Minibinder variants against a hemerythrin family protein

An exposed phenylalanine sits among leucines on one helix of the target, a hemerythrin family protein from a Gammaproteobacteria bacterium, with acidic side chains nearby. The structures and outcomes described here were all computed, and no affinity measurement backs them.

Target sequence: MGDNSDTGDTTLISWDETDNLNVGEMDSQHQRLFALVNNLHQAMASPHGIDAVSRALEELVDFTRIHFATEEALMTRYAYPDYAKHREEHQVLLQDVGQLLQRFHDGDVLISFAIELDLEAWALRHIEVSDKPLATFLNTKGVF

Starting 75-residue minibinder: QKSLFERLEKRIKVFKKFFDNYLEEFEEKLEKLEESDGDDDEEIEEIREKIDKLKERYKEMIVELIRKAAERLRQ

Predicted structure:
Amino acid sequence: MGDNSDTGDTTLISWDETDNLNVGEMDSQHQRLFALVNNLHQAMASPHGIDAVSRALEELVDFTRIHFATEEALMTRYAYPDYAKHREEHQVLLQDVGQLLQRFHDGDVLISFAIELDLEAWALRHIEVSDKPLATFLNTKGVF
Amino acid sequence: QKSLFERLEKRIKVFKKFFDNYLEEFEEKLEKLEESDGDDDEEIEEIREKIDKLKERYKEMIVELIRKAAERLRQ
Repeated sequence: MGDNSDTGDTTLISWDETDNLNVGEMDSQHQRLFALVNNLHQAMASPHGIDAVSRALEELVDFTRIHFATEEALMTRYAYPDYAKHREEHQVLLQDVGQLLQRFHDGDVLISFAIELDLEAWALRHIEVSDKPLATFLNTKGVF
Repeated sequence: QKSLFERLEKRIKVFKKFFDNYLEEFEEKLEKLEESDGDDDEEIEEIREKIDKLKERYKEMIVELIRKAAERLRQ
């Protein structure tokens, strides 16, 4: 646990070994997602204001899109039976976040708080409910 | 639990700091326009409306934060 730049008040979501799903690419990308959510939280605490928050939001949304594409490629490659349901969850989130990001750019900058809260809750649920079954399935196909 | 309440306090503090910093940008702009003795009455009114709307938005987000924390306590 590093104390050099980030104290406990900058850690919104902590990554733990029990959160790993035993698929390396998914686990590393989940760690990056949590880091980006914490970066958004830290940007809101910063005196540098809206520009830092805007950049943190765009980085988070951009990486979320990349992460979902990675999971969807894995699901397609290995013929995951619940692909359609899992992909639909990705599409709904991206549509919702895209609308919130547009509202932020239109001047509703406090919506960044709603985005942080909703992403935290959504990520924890999606990983437990949807990503864990995918990772278990991939393990049966020899993917780690 | 106490750690959940501590995290809620931290989030409210961060949110208030973000709100205060953003609000300060508008208040500084308003102060400059009022000091200039200019013909900026319309712009002054627009900024005052934005400040009022921002304060109301802040209250809404605090209520939402408390509501989400209460949901976590239920499960």

That phenylalanine is the target's F113. Initially, binder helix 1 laid V14, F15, F18 and Y22 against a largely nonpolar target surface including M44, I50, L110 and F113, while helix 2 added M61 and L65. Binder R11, R57, K68 and R72 paired with target carboxylates. A script mutated the binder, and each variant was compared with the incumbent, the best design up to then.

Variant 1, with F18D, L54V and K68E, was predicted to impair binding severely. It could not be placed reliably on the target. Binder F18 had rested against the target's M44, I50, V53 and L110, so burying an aspartate there is a likely cause, although the other mutations also altered contact residues.

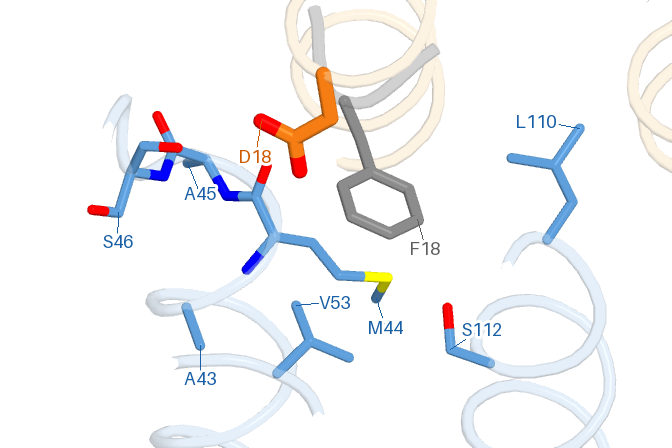
F18D laid onto the earlier pose near target M44, V53 and L110, with the old side chain gray, the new one orange and target residues blue. Throughout, dashed lines are the polar contacts of just the one model drawn; only those that persist from model to model count as bonds in the text.

R57G, K68E and R72L, in variant 2, were predicted to weaken binding. The pose was uncertain. These helix 2 residues had formed salt bridges to the target's D108, D118 and E120, respectively, which none of the replacements could maintain. Glycine may also have loosened the helix.

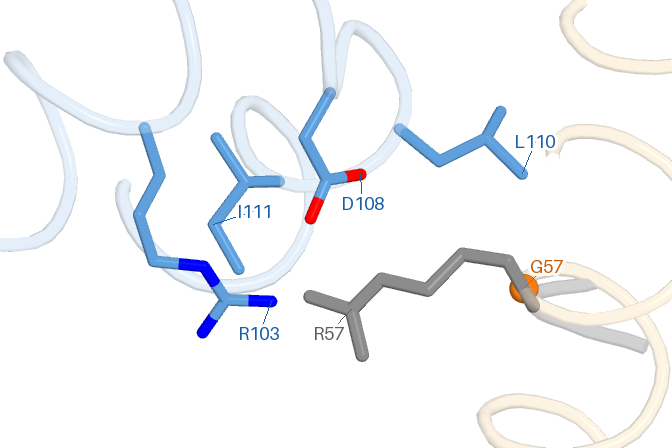
R57G with target R103, D108 and L110.

Variant 3 carried F15D, Y22R and K68P and was predicted to be damaging. No dependable complex emerged. Charges replaced rings that had covered the target's L110 and F113 (binder F15) and I50 and V109 (binder Y22), while proline risked breaking helix 2. Any of these could have contributed.

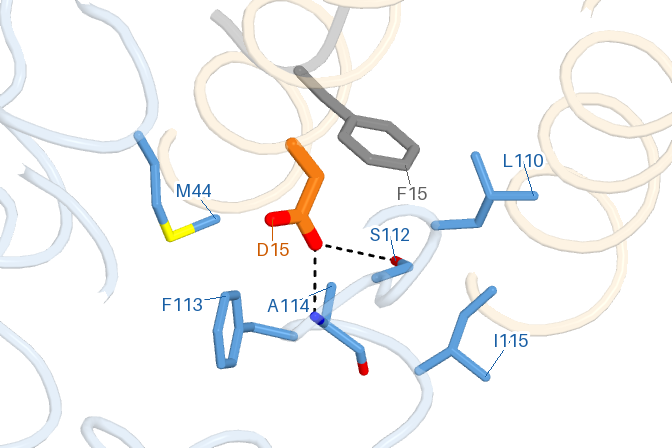
F15D with target M44, L110 and F113.

For F15A, L54E and K68E, variant 4, predicted binding was essentially unchanged. Binder A15 still reached the target's F113, and binder F19 moved against L110, which positions 15 and 54 had largely vacated. Binder E68 kept contact with target L117 but lost the D118 salt bridge, while binder R7 gained one to E120 and K10 hydrogen-bonded to the target's T11 backbone. Neither the ring at 15 nor the lysine at 68 appeared indispensable. The starting design remained the incumbent.

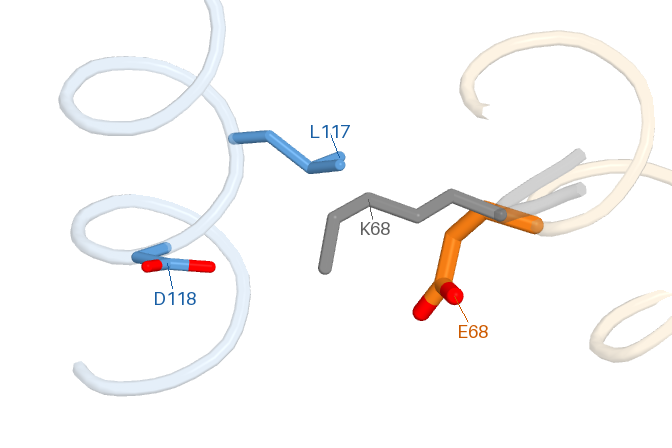
K68E with target L117 and D118.

Variant 5 combined Q1R, L8H, K17F and R57N and was predicted to strengthen binding greatly. Where glutamine had made no lasting contact, binder R1 paired with the target's D19 and lay against L124. Binder F17 kept the contact with target A45 and extended it to P47, while H8 only grazed L117. R57N gave up the salt bridge to target D108 but removed a positive charge from beside target R103. Binder R7 also engaged the target's L12 and E120, although a few nonpolar contacts elsewhere lapsed. Added coverage and reduced repulsion may both have helped. All four mutations were carried forward.

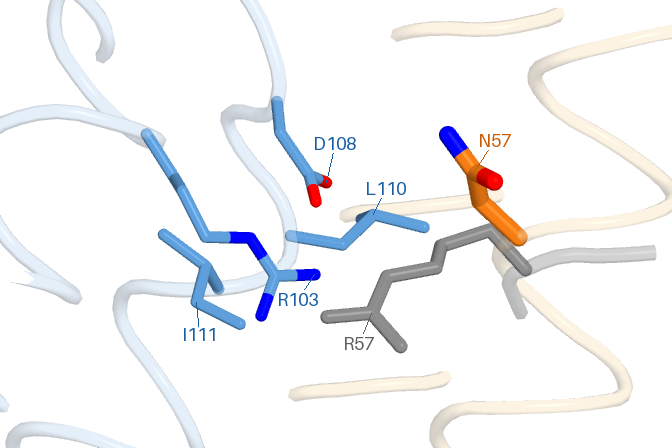
R57N with target R103, D108 and L110.

F15L, F19Y and L65I, in variant 6, were predicted to be tolerated, without a gain. Leucine at binder position 15 preserved contact with the target's L110 and F113, and either ring at 19 only brushed L110. Binder I65 no longer reached target F113, but M61 did, perhaps compensating. The incumbent stayed.

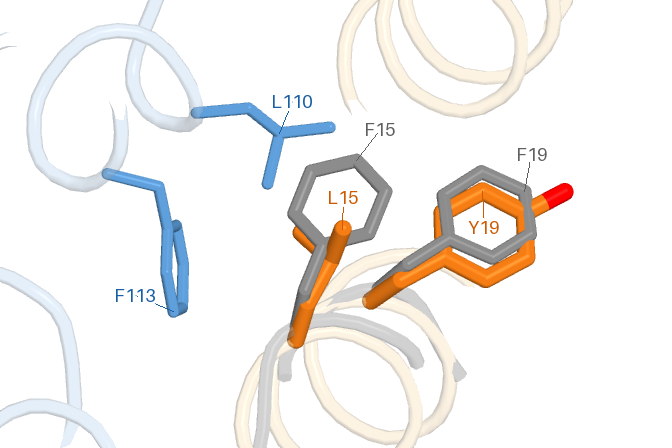
F15L and F19Y with target L110 and F113.

Variant 7, with K10L, F15L, F18M and D52E, was predicted to weaken binding sharply. Binder F18 had spanned the target's M44, I50, V109, L110 and F113, whereas methionine reached only M44 and L110. Binder L15 also lost F113, and L10 lost the lysine's salt bridge and backbone hydrogen bond to target D9. Position 52 stayed clear of the target. Thinner packing around F113 may have mattered, though no single mutation could be blamed.

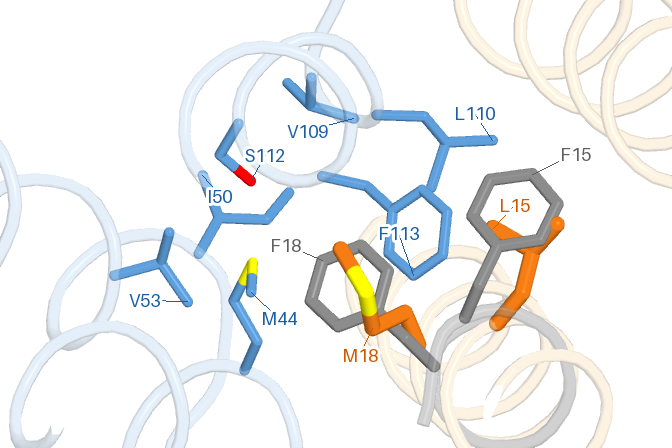
F18M and F15L with target M44, I50, L110 and F113.

Severe damage to binding was predicted for variant 8, comprising K10L, F15V, E31K and N57D. Its placement was unresolved. Leucine could not reproduce binder K10's bonds to target D9, valine offered less reach toward L110 and F113, and binder D57 would have put a negative charge near the target's D108. Binder E31 had made no persistent contact.

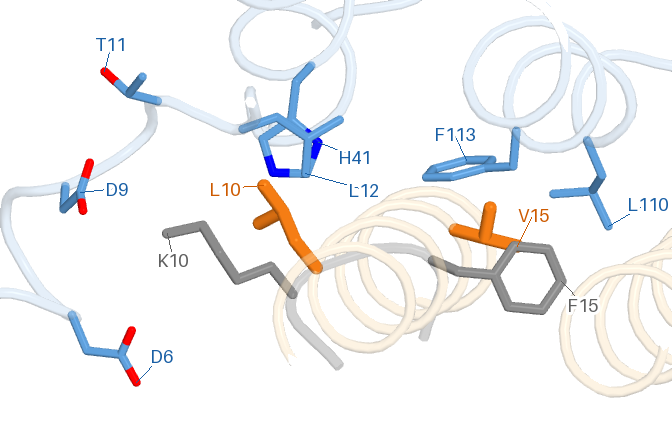
K10L and F15V laid onto the earlier pose near target D9, L110 and F113.

L4S, R11H and E25D, in variant 9, were predicted to impair binding heavily. The model settled on no clear arrangement. Binder L4 and E25 had been peripheral, but R11 had bridged the target's E116 and E120 while lying against L117. Histidine, shorter and mostly neutral, is poorly suited to that role and was the likeliest cause.

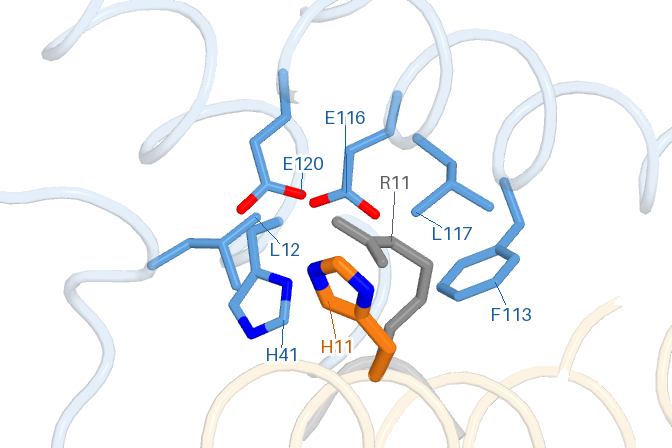
R11H with target E116, L117 and E120.

Variant 10 introduced K13R, L54A, R72P and Q75N and was predicted to be highly damaging. Its docking was too uncertain to interpret. Previously, binder K13 had paired with target D6, L54 had touched L110, R72 had rested on A121, and Q75 had skimmed R125. Proline may have disrupted the end of helix 2, while alanine would cover less of L110.

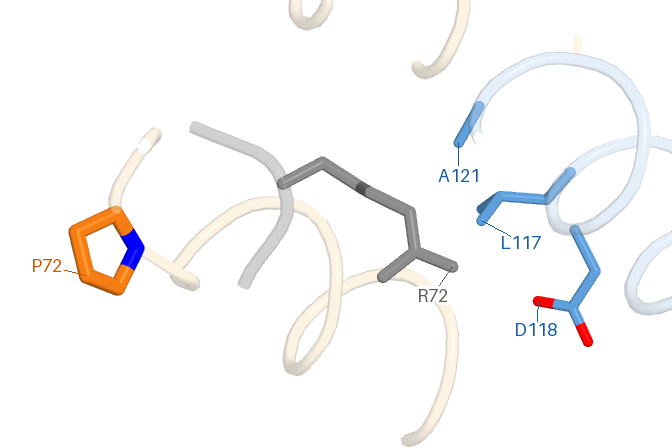
R72P laid onto the earlier pose near target L117, D118 and A121.

With R1N, R7L and R11Y, variant 11 was predicted to weaken binding drastically. No trustworthy pose was found. The binder's R1 had paired with target D19, R7 with E120, and R11 with both E116 and E120. Neutral replacements would leave this acidic region without those partners.

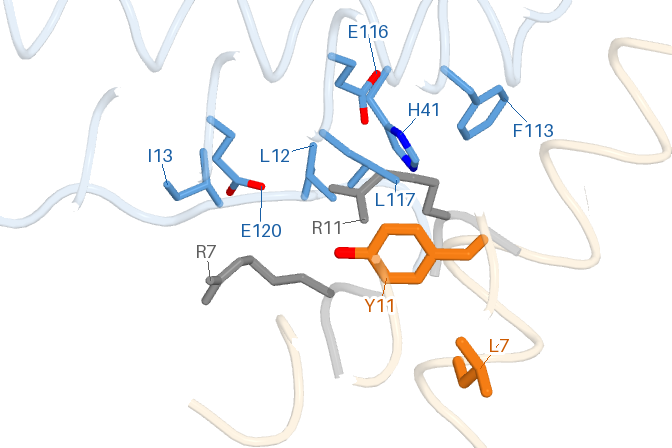
R11Y and R7L with target L12, E116 and E120.

Variant 12, bearing L4F, V14Y and F19L, was predicted to impair binding greatly. The binder's position could not be established. Its V14 had nestled among the target's H41, M44, A45 and F113, a space probably too tight for tyrosine. Binder positions 4 and 19 had made only glancing contacts.

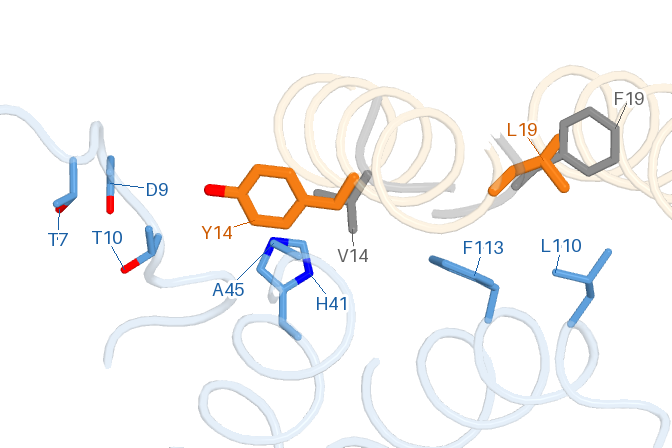
V14Y and F19L with target H41, A45, L110 and F113.

R7Y, R11N, Y22E and N57H, in variant 13, were predicted to be very damaging. Again the complex was poorly defined. The binder lost the arginines that had faced the target's E116 and E120, and glutamate replaced a ring that had covered nonpolar I50 and V109. Both changes seem unfavorable, while the effect of histidine near target D108 was unclear.

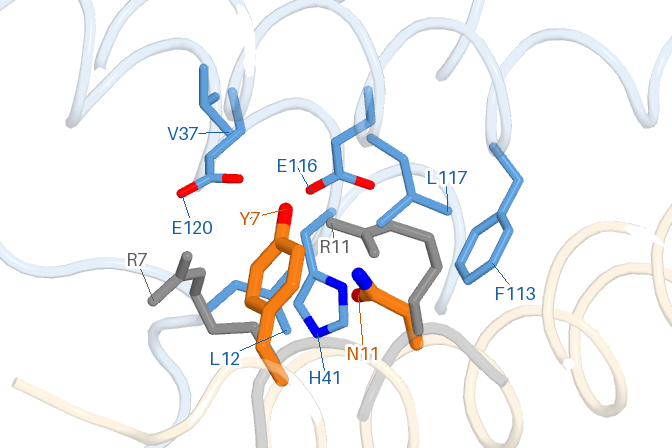
R7Y and R11N with target L12, E116 and E120.

Variant 14 enlarged side chains through K10Y, F15Y and N21W and was predicted to weaken binding substantially. It yielded no convincing pose. Binder K10's charge pairing with target D9 was no longer possible, Y15 would have brought a hydroxyl toward the nonpolar L110 and F113, and tryptophan replaced a residue just touching target P47. Crowding is one possible explanation.

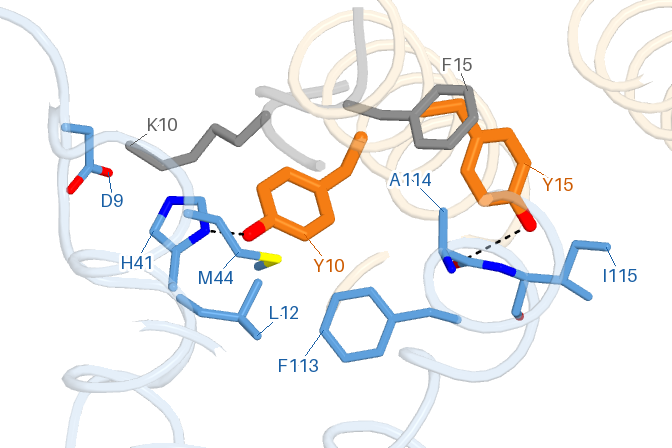
K10Y and F15Y with target D9, H41 and F113.

F15L, E34Q and L54T, in variant 15, were predicted to improve binding. Binder L15 kept the target's F113 but released L110, T54 only grazed L110, and position 34 remained away from the interface. Meanwhile binder N57 hydrogen-bonded to target D108, M61 reached F113, and K10 settled against L12. Smaller side chains may have let the helices seat differently, but F15L had also appeared in neutral and losing variants and cannot take the credit alone. This variant became the incumbent.

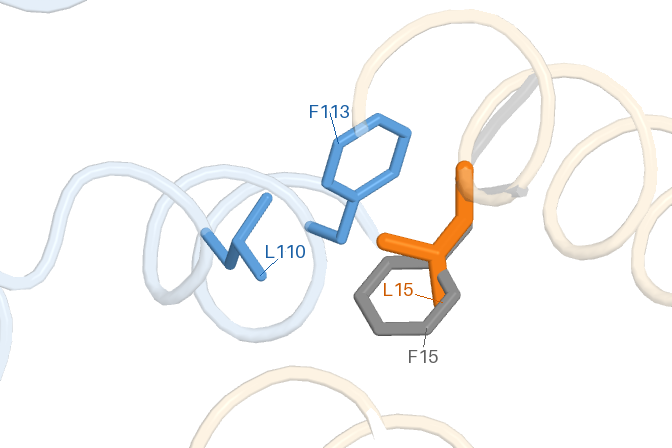
F15L with target L110 and F113.

Variant 16 added F19Y, I62R and E64L and was predicted to be advantageous. The contacts did not explain why. Binder position 19 still just brushed the target's L110, position 64 did the same at A114, and position 62 had no stable target partner. All three mutations were retained in the new incumbent.

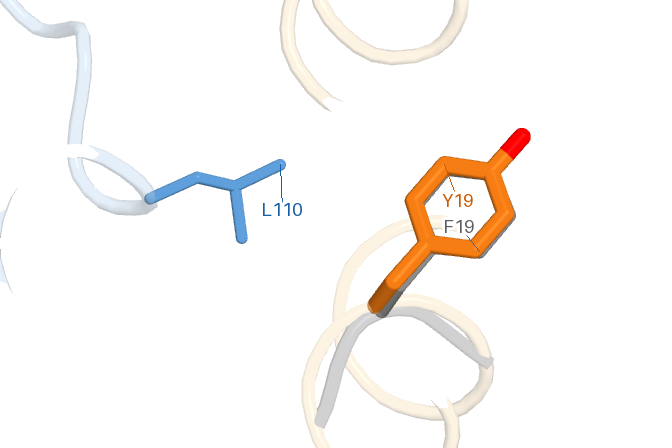
F19Y with target L110.

K10L, K32D and K68L, in variant 17, were predicted to impair binding. Binder L10 exchanged the target's L12 for T10 and H41, and position 32 stayed out of contact. Binder L68 kept target L117 but lost the D118 salt bridge. Binder R72 also let go of E120 and A121, and L65 of F113, although R1 gained a salt bridge to target D16. Since position 68 had given up its positive charge harmlessly in variant 4, the wider loosening of helix 2 is a more plausible explanation than that bridge alone.

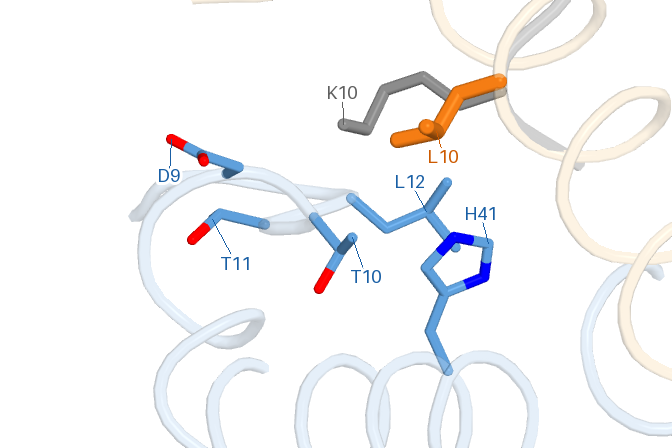
K10L with target T10, L12 and H41.

Variant 18, with K10L, V63A and L73R, left predicted binding about level. Binder L10 kept the target's L12 and added T10 and H41, while positions 63 and 73 stayed off the interface. Offsetting this, perhaps, binder R7, Y22 and L65 lost packing against target E120, I50 and F113, respectively. K10L was therefore not necessarily harmful, but the incumbent was kept.

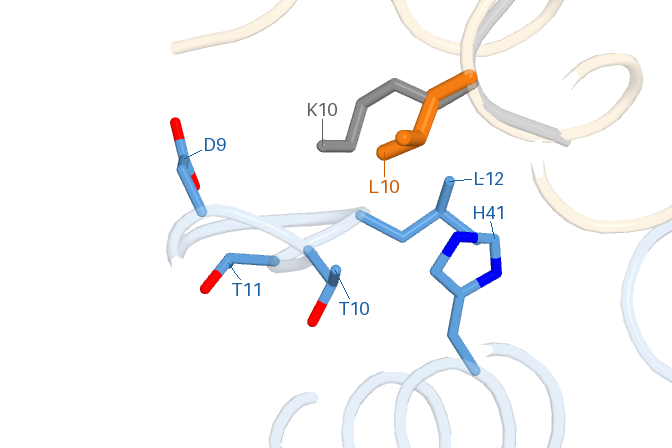
K10L with target D9, T10, L12 and H41.

The best design overall was variant 16, carrying Q1R, L8H, F15L, K17F, F19Y, E34Q, L54T, R57N, I62R and E64L. It was predicted to bind far better than the start, with a confidently modelled interface.

Final sequence: RKSLFERHEKRIKVLKFFYDNYLEEFEEKLEKLQESDGDDDEEIEEIREKIDKTKENYKEMRVLLIRKAAERLRQ

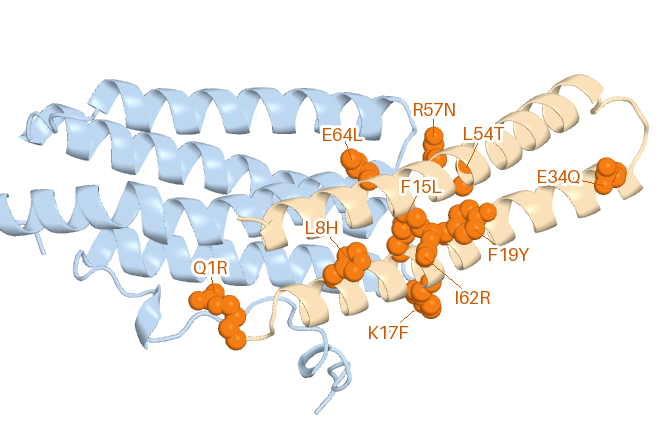
The whole final complex, with the target pale blue, the binder pale orange and side chains that differ from the start as orange spheres.

The predictions favor a binder that covers the target's nonpolar surface around M44, I50, L110 and F113 and meets the neighboring carboxylates with positive charge. Because mutations always came in groups, preferences at individual positions remain inferences. On binder helix 1, the favored set is a compact valine at 14, phenylalanine at 18, tyrosine at 22 and a modest nonpolar residue such as leucine at 15, with phenylalanine at 17 against target A45. Arginines at binder positions 1, 7 and 11 suit the target's D19, E116 and E120. On helix 2, the favored design has neutral asparagine at 57, hydrogen-bonded to target D108, and nonpolar M61 and L65 over F113. Its K68 and R72 pair with target D118 and E120, although the charge at 68 looked dispensable in one setting.

The predictions argue against charges at binder positions 15, 18 and 22, bulk at 14, and proline in helix 2. Replacing F18 or R11 is especially unpromising, as every variant that did so was predicted to bind much more weakly.